Designing a minibinder against a Nocardioides DUF3515 protein

The target is a DUF3515 domain-containing protein from Nocardioides.

Target sequence: MLALLLPAVLTGCSALPGGSDDLPDLTEEEAASCARLVDALPDPLAGEDLTGRDDRTASWGAIELTCGVEEPEAYDEFAACIQVRRVGWFVPDSELEDLTGDATATALTTTPYVALHVPGELRGAGVDLMLAQLARPMKAELEAGEPCR

Starting binder: SELEELIKEFEELYEKHFKPFFKKVEKEDDKLDGPDVPNDPNDPDWKGPYGLMRIYITFQVGAQLFNYYKKKGDLKKQKEILAFLEELKKLIQ

The two are predicted to dock like this:
Amino acid sequence: MLALLLPAVLTGCSALPGGSDDLPDLTEEEAASCARLVDALPDPLAGEDLTGRDDRTASWGAIELTCGVEEPEAYDEFAACIQVRRVGWFVPDSELEDLTGDATATALTTTPYVALHVPGELRGAGVDLMLAQLARPMKAELEAGEPCR
Amino acid sequence: SELEELIKEFEELYEKHFKPFFKKVEKEDDKLDGPDVPNDPNDPDWKGPYGLMRIYITFQVGAQLFNYYKKKGDLKKQKEILAFLEELKKLIQ
Repeated sequence: MLALLLPAVLTGCSALPGGSDDLPDLTEEEAASCARLVDALPDPLAGEDLTGRDDRTASWGAIELTCGVEEPEAYDEFAACIQVRRVGWFVPDSELEDLTGDATATALTTTPYVALHVPGELRGAGVDLMLAQLARPMKAELEAGEPCR
Repeated sequence: SELEELIKEFEELYEKHFKPFFKKVEKEDDKLDGPDVPNDPNDPDWKGPYGLMRIYITFQVGAQLFNYYKKKGDLKKQKEILAFLEELKKLIQ
């Protein structure tokens, strides 16, 4: 009798494989724009080969792009954005300060928002080059959002 | 503040000398062409308008880090970053 409750507990778990964060729902237009973006992504990105993609994400080895993310918790109205070819990116202070750790850059000037996760061992490939390569497909396939502050 | 004055000076130099190049490149870049940004750091195009773009990105990172160390009260790092930003300004004069 107690064994029947275990399947219900497991089915009630909201933690699913494929990510630690809940991704927001996208409108049909946003989902279509994400699919077009992923289809237009550069190969390679800063010398790293494209190794996987679906309709919302892409990977270049351990470098990962996610189309349609929430505003980062660390972002506030006083946080700076880094402008790269007219796309504004937010990176948390501690991740910029630590040149050897993982970093996540979030584009806040497009709709939807896009996150690029760069593992620490790949920071030396040139995150600025990665963001520069992403700018054209992002501007072409995503709607412009509000500017960064 | 000293940083705000440096940012203003840097951005005036950037607009005077480099933003017209980037505006032209961005106009071409808005078309249906594929990525035209060099992906080799030794590509000579990094000495042209894309090199200037990388200097501006580096300046923006430095300005953010200055404010980070200011919030932490790290005067040594603040001084080091200001000196670095002054050197970047020299590169675009």

All structures and effects on binding here are computed, so they are presumably reasonable guesses rather than measurements.

1. Ile92, in the binder's third helix, makes no lasting contact with the target. What does Ile92Val do?

Prediction: The mutant is predicted to bind more tightly than the starting binder, and Val92 is carried forward. Valine makes no lasting contact either, so the contacts do not explain the gain.

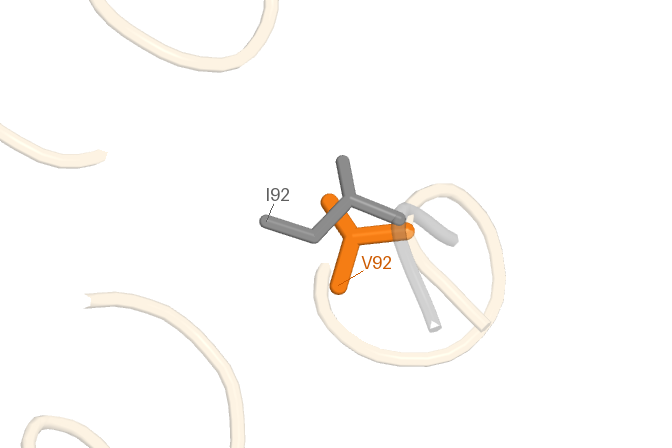
Ile92Val, with the old side chain gray and the new one orange; target residues, blue in other close-ups, are too distant to be drawn. Throughout, dashed lines are the polar contacts of just the one model drawn; the discussion ignores those that don't recur across predictions.

2. In the binder's second helix, Tyr56 grazes target Gln83, and Leu65 rests against target Leu96 and Glu97. How does Tyr56Gln with Leu65Val compare with the best design so far?

Prediction: It is predicted to bind far more weakly and is dropped. No reliable binding position emerges. The shorter valine may fail to reach target Leu96, but either mutation could be responsible.

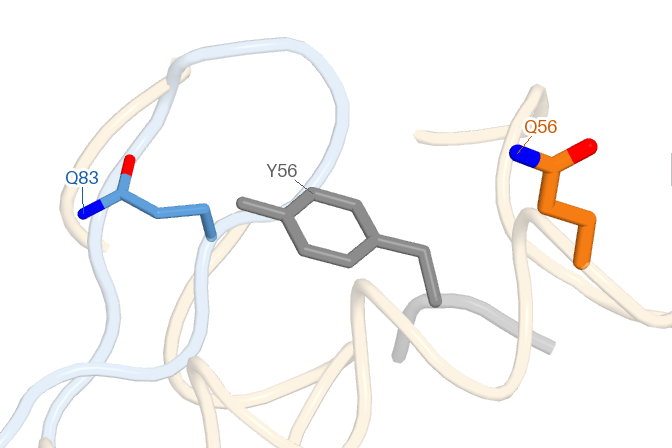
Tyr56Gln beside target Gln83, with the mutant overlaid on the earlier design's pose.

3. Binder loop residue Lys47 has no stable target contact. In the second helix, Met53 lies against target Arg85 and Ala132, while Gln64 touches target Leu96 and hydrogen-bonds to target Asp93 and the Val91 backbone. What follows from Lys47Pro, Met53Tyr and Gln64Lys?

Prediction: Weaker binding is predicted, and none is kept. The binder shifts, adding hydrogen bonds to target Gln133 and Arg136. Pro47 stays out of contact, and Tyr53 keeps only target Arg85. Lys64 forms a salt bridge with target Asp93 but bonds to the backbone of target Ala80 instead of Val91, possibly a poor exchange.

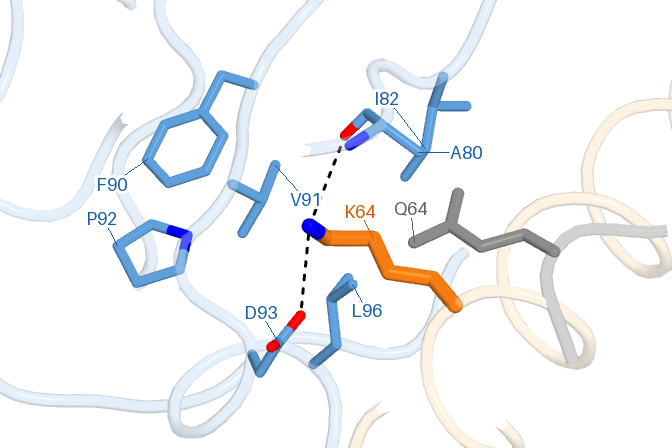
Gln64Lys among target residues including Ala80, Val91, Asp93 and Leu96.

4. Binder Gln64 bonds to target Val91 and Asp93. One turn along, Tyr68 leans on target Asp93 and Glu97, hydrogen-bonding to the latter, while third-helix Lys76 has no lasting target contact. What about Gln64Lys, Tyr68Arg and Lys76Glu?

Prediction: This mutant is predicted to bind far more weakly and is discarded. Lys64 and Arg68 form salt bridges with the acidic patch, and Glu76 stays clear. However, the bond to target Val91 disappears, and binder Leu65 leaves target Leu96. Added charge pairs apparently cannot replace a close fit.

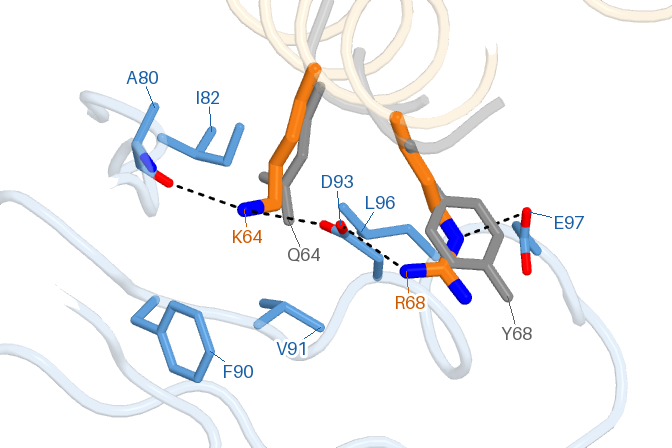
Gln64Lys and Tyr68Arg near target Val91, Asp93, Leu96 and Glu97.

5. Binder Leu32, in the first helix, bonds through its backbone to target Arg85. Loop residue Asn39 contacts target Pro44 and Gly47, and Leu65 meets target Leu96 and Glu97. How do Leu32Trp, Asn39Thr and Leu65Trp fare?

Prediction: Binding is predicted to be much weaker, so the best design so far stands. The binder moves, with Trp32 meeting target Arg85, Ala132 and Arg136, Thr39 meeting target Ala46, and Trp65 keeping only target Leu96. Binder Gln60, Val61 and Gln64 lose contact with target Ile82, Leu96 and Val91, respectively, suggesting that the added bulk unseats the second helix.

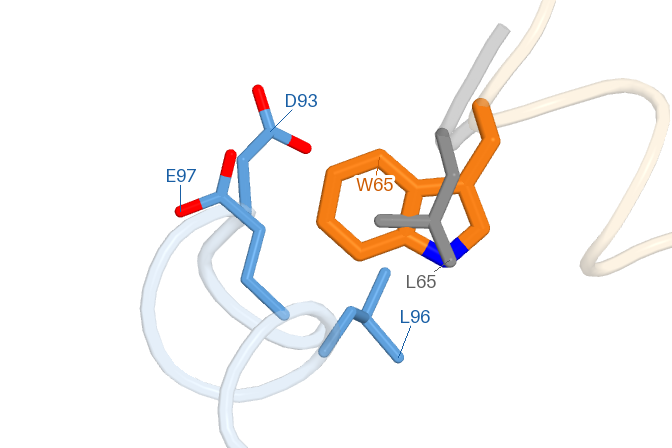
Leu65Trp beside target Asp93, Leu96 and Glu97.

6. Binder Asn39 touches target Pro44 and Gly47, second-helix Arg54 forms a salt bridge with target Asp128, and Gln64 bonds to target Val91 and Asp93. What is the effect of Asn39Asp, Arg54Asp and Gln64Ala?

Prediction: The mutant is predicted to bind far more weakly and is set aside. It cannot be placed on the target with confidence. Plausibly, Asp54 repels target Asp128 while alanine forfeits the glutamine's hydrogen bonds.

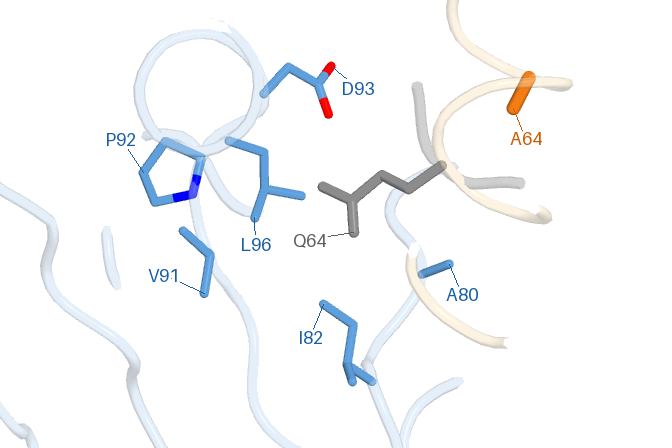
Gln64Ala, superimposed on the earlier design's pose, near target Val91, Asp93 and Leu96.

7. In the binder's second helix, Gln60 lies against target Ile82 and Gln83 and hydrogen-bonds to the latter's backbone. Tyr68 covers target Asp93 and Glu97. What do Gln60Tyr and Tyr68Asn do?

Prediction: Much weaker binding is expected, and neither is retained. Tyr60 keeps only target Ile82, and Asn68 only target Asp93. Binder Val61, Gln64 and Tyr69 also lose contacts, so the original pair may help align the whole helix.

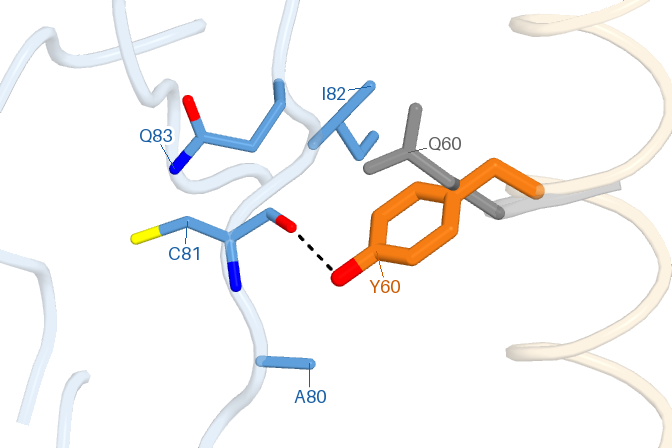
Gln60Tyr beside target Ala80, Cys81, Ile82 and Gln83.

8. First-helix Asp29 of the binder touches target Arg85, Met53 touches target Arg85 and Ala132, and Gln64 bonds to target Val91 and Asp93. How does a mutant with Asp29Trp, Met53Tyr and Gln64His compare?

Prediction: It is predicted to bind more weakly and is dropped. Trp29 adds contacts with target Leu129, Ala132 and Gln133, and Tyr53 bonds to the target Arg85 backbone. His64 holds target Asp93 but, like lysine, misses target Val91, a loss that may outweigh the additions.

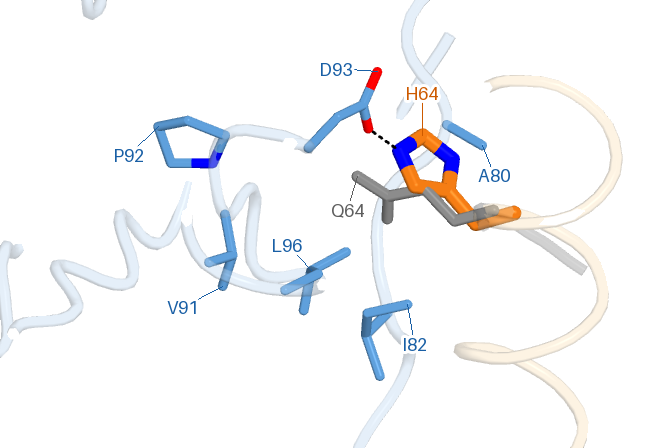
Gln64His near target Ala80, Val91, Asp93 and Leu96.

9. Binder loop residue Gly34 bonds through its backbone to target Arg136, while second-helix Gly51 has no persistent target contact. What happens with Gly34Asp and Gly51Pro?

Prediction: The mutant is predicted to bind more tightly, and both mutations are carried forward. Asp34 keeps the backbone bond, and Pro51 stays out of contact. The binder shifts, so the backbones of its Leu32 and Val37 also bond to target Arg136, and its Asn39 bonds to target Arg85. Replacing flexible glycines may steady a useful loop shape, though their separate effects are unknown.

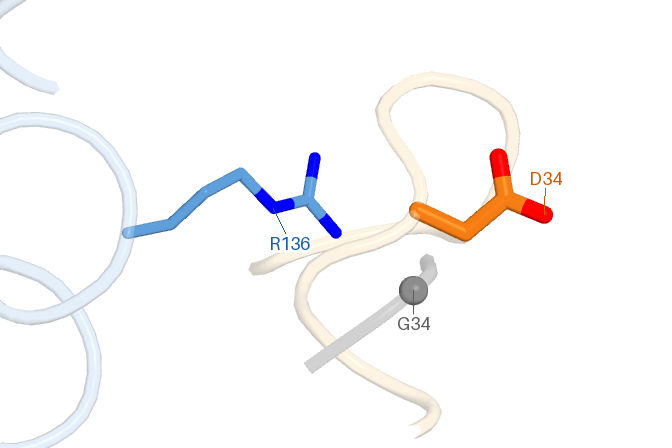
Gly34Asp beside target Arg136.

10. The backbone of binder loop residue Val37 bonds to target Arg136, Arg54 pairs with target Asp128, and third-helix Leu88 has no stable target contact. What comes of Val37Asp, Arg54Gly and Leu88Phe?

Prediction: Predicted binding weakens sharply, and all are rejected. Asp37 and Phe88 make no lasting contact, Gly54 only brushes target Asp128, and binder Asn39 loses contacts. New salt bridges to target Arg85 and Arg136 seem unable to offset the disturbed loop and missing arginine.

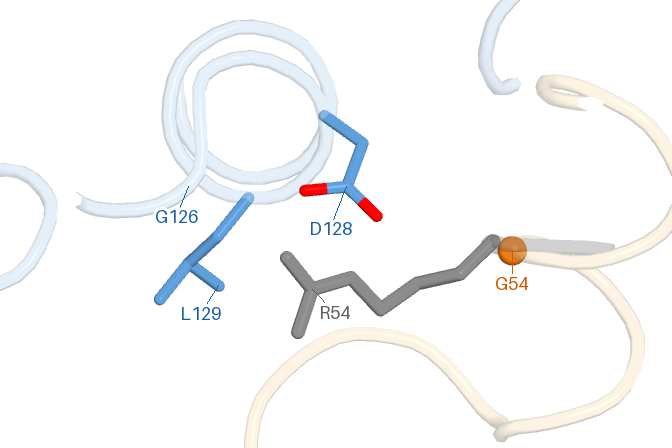
Arg54Gly near target Gly126, Asp128 and Leu129.

11. Binder Asn39 now hydrogen-bonds to target Arg85 and Gln133 and rests on target Arg136. What does Asn39Asp do alone?

Prediction: Binding is predicted to be essentially unchanged, so the best design so far stays. Asp39 forms salt bridges with both arginines. Target Arg85 also gains a bridge to binder Asp29 but loses binder Leu32 and Asp33, so the changes may cancel.

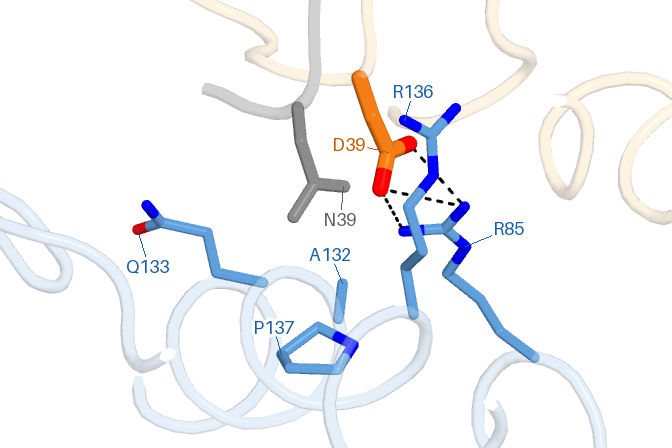
Asn39Asp near target Arg85, Gln133 and Arg136.

12. Binder Asn39 contacts target Arg85, Gln133 and Arg136, Met53 leans on target Arg85, and third-helix Glu87 has no lasting target contact. How do Asn39Asp, Met53Leu and Glu87Ala fare together?

Prediction: This mutant is predicted to bind more tightly and becomes the best design so far. Asp39 bridges both arginines, Leu53 lies against target Arg85, and Ala87 stays clear. Since Asn39Asp alone changes little, the gain probably needs at least one of its companions. Leucine may offer a less flexible surface, or alanine may stabilize its helix.

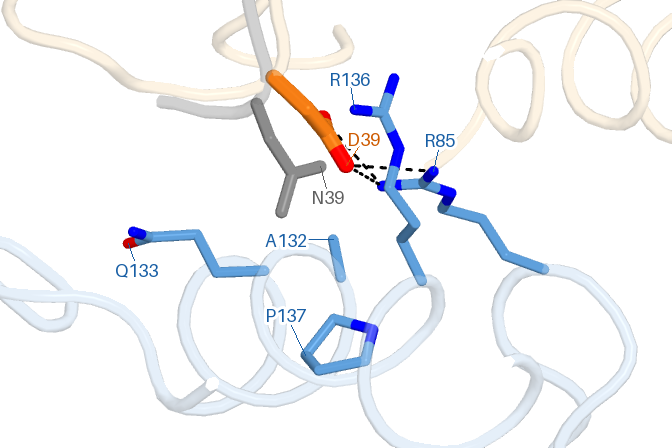
Asn39Asp among target Arg85, Ala132, Gln133, Arg136 and Pro137.

13. Binder Leu32 and Val37 both bond through their backbones to target Arg136, and Leu32 also touches and bonds to target Arg85. What about Leu32Phe with Val37Tyr?

Prediction: Weaker binding is predicted, and the pair is dropped. Both bonds to target Arg136 survive, but target Arg85 loses its bonds to binder positions 32 and 33, and binder Trp46 leaves target Leu129. The rings may be too bulky for this arrangement.

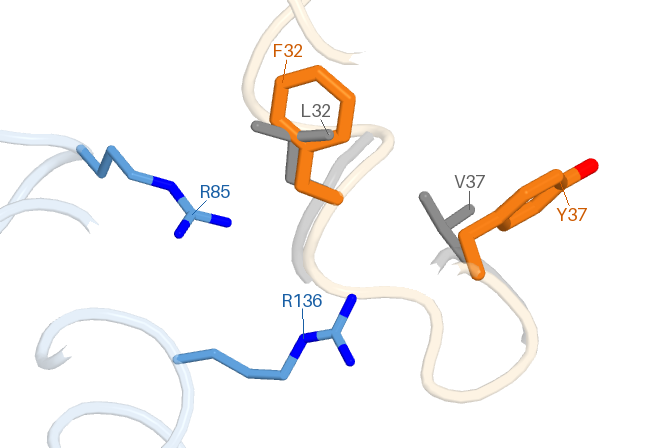
Leu32Phe and Val37Tyr beside target Arg85 and Arg136.

14. Along the binder's second helix, Ile57 meets target Val84 and Asp128, Gln60 meets target Ile82 and Gln83, and Tyr68 meets target Asp93 and Glu97. What results from Ile57Leu, Gln60Ala and Tyr68Leu?

Prediction: The mutant is predicted to bind far more weakly and is discarded. Both leucines preserve the packing, and Ala60 still touches target Ile82, but positions 60 and 68 lose their hydrogen bonds, and binder Leu53 leaves target Arg85. New contacts, including a salt bridge from binder Lys72 to target Glu97, apparently do not compensate.

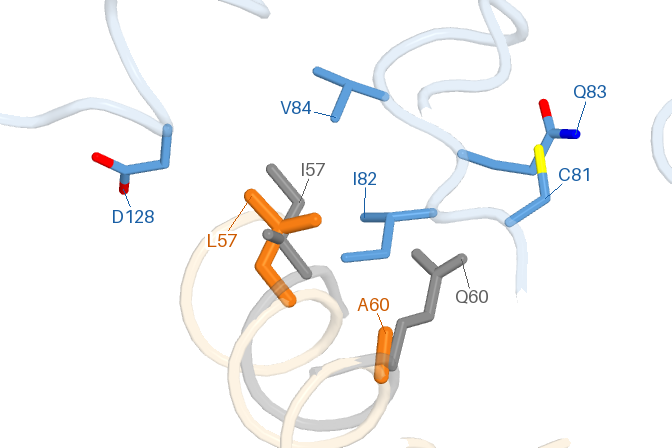
Ile57Leu and Gln60Ala near target Ile82, Gln83, Val84 and Asp128.

15. In the same binder helix, Tyr56 skims target Gln83, while Tyr69 lies against target Glu97 and hydrogen-bonds to it. What do Tyr56His and Tyr69Gly do?

Prediction: Binding is expected to weaken, and neither is kept. Neither new residue holds a target contact, and the bonds from binder Tyr68 to target Glu97 and binder Glu26 to target Arg86 vanish. A looser hold on target Glu97 is a likely contributor.

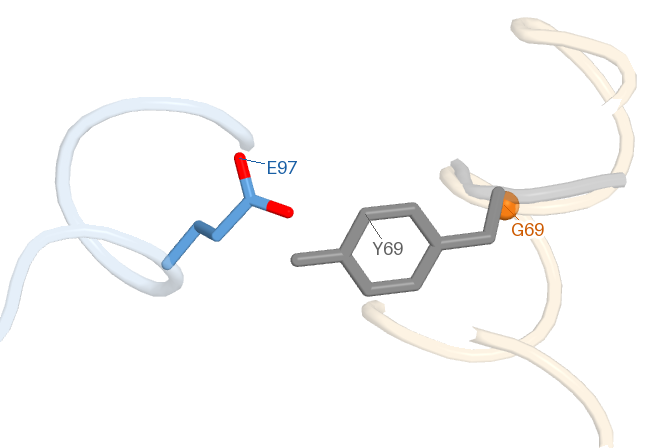
Tyr69Gly beside target Glu97.

The best design overall is mutant 12, which carries Gly34Asp, Asn39Asp, Gly51Pro, Met53Leu, Glu87Ala and Ile92Val. It is predicted to bind far more tightly than the starting binder, with a confidently modelled interface.

Its sequence: SELEELIKEFEELYEKHFKPFFKKVEKEDDKLDDPDVPDDPNDPDWKGPYPLLRIYITFQVGAQLFNYYKKKGDLKKQKEILAFLEALKKLVQ

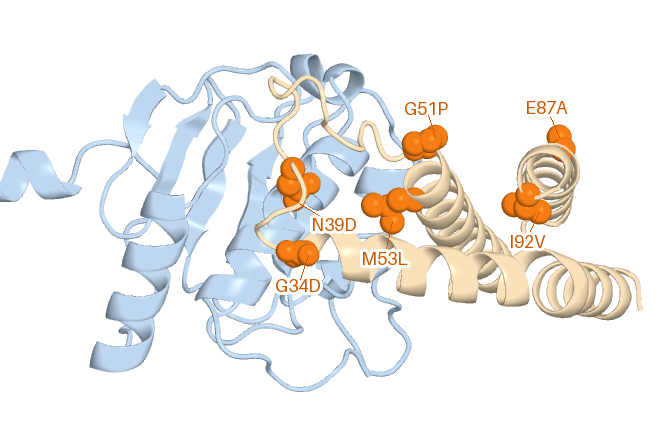
The final complex, with the target pale blue, the binder pale orange and the side chains that differ from the start as orange spheres.

The predictions favor a second helix that combines close packing with well-placed hydrogen bonds, although most of the evidence comes from combined mutations. Binder Gln60 and Gln64 reach the target backbone at Gln83 and Val91. Medium-sized aliphatic side chains at binder positions 53, 57, 61 and 65 cover target Arg85, Val84 and Leu96. Binder Tyr68 and Tyr69 hold target Glu97, while positive Arg54 and Lys71 pair with target Asp128 and Asp93.

In the binder's first helix and loop, they favor acidic side chains at 26, 30, 33 and 39, facing target Arg85, Arg86, Arg136 and Lys139. The binder backbone at 32, 34 and 37 bonds to target Arg136, perhaps helped by replacing the glycines at 34 and 51. The predictions disfavor combinations that put aromatic rings at binder positions 32, 37, 53 or 65, remove Arg54, or replace Gln60, Gln64, Tyr68 or Tyr69, even when new salt bridges form.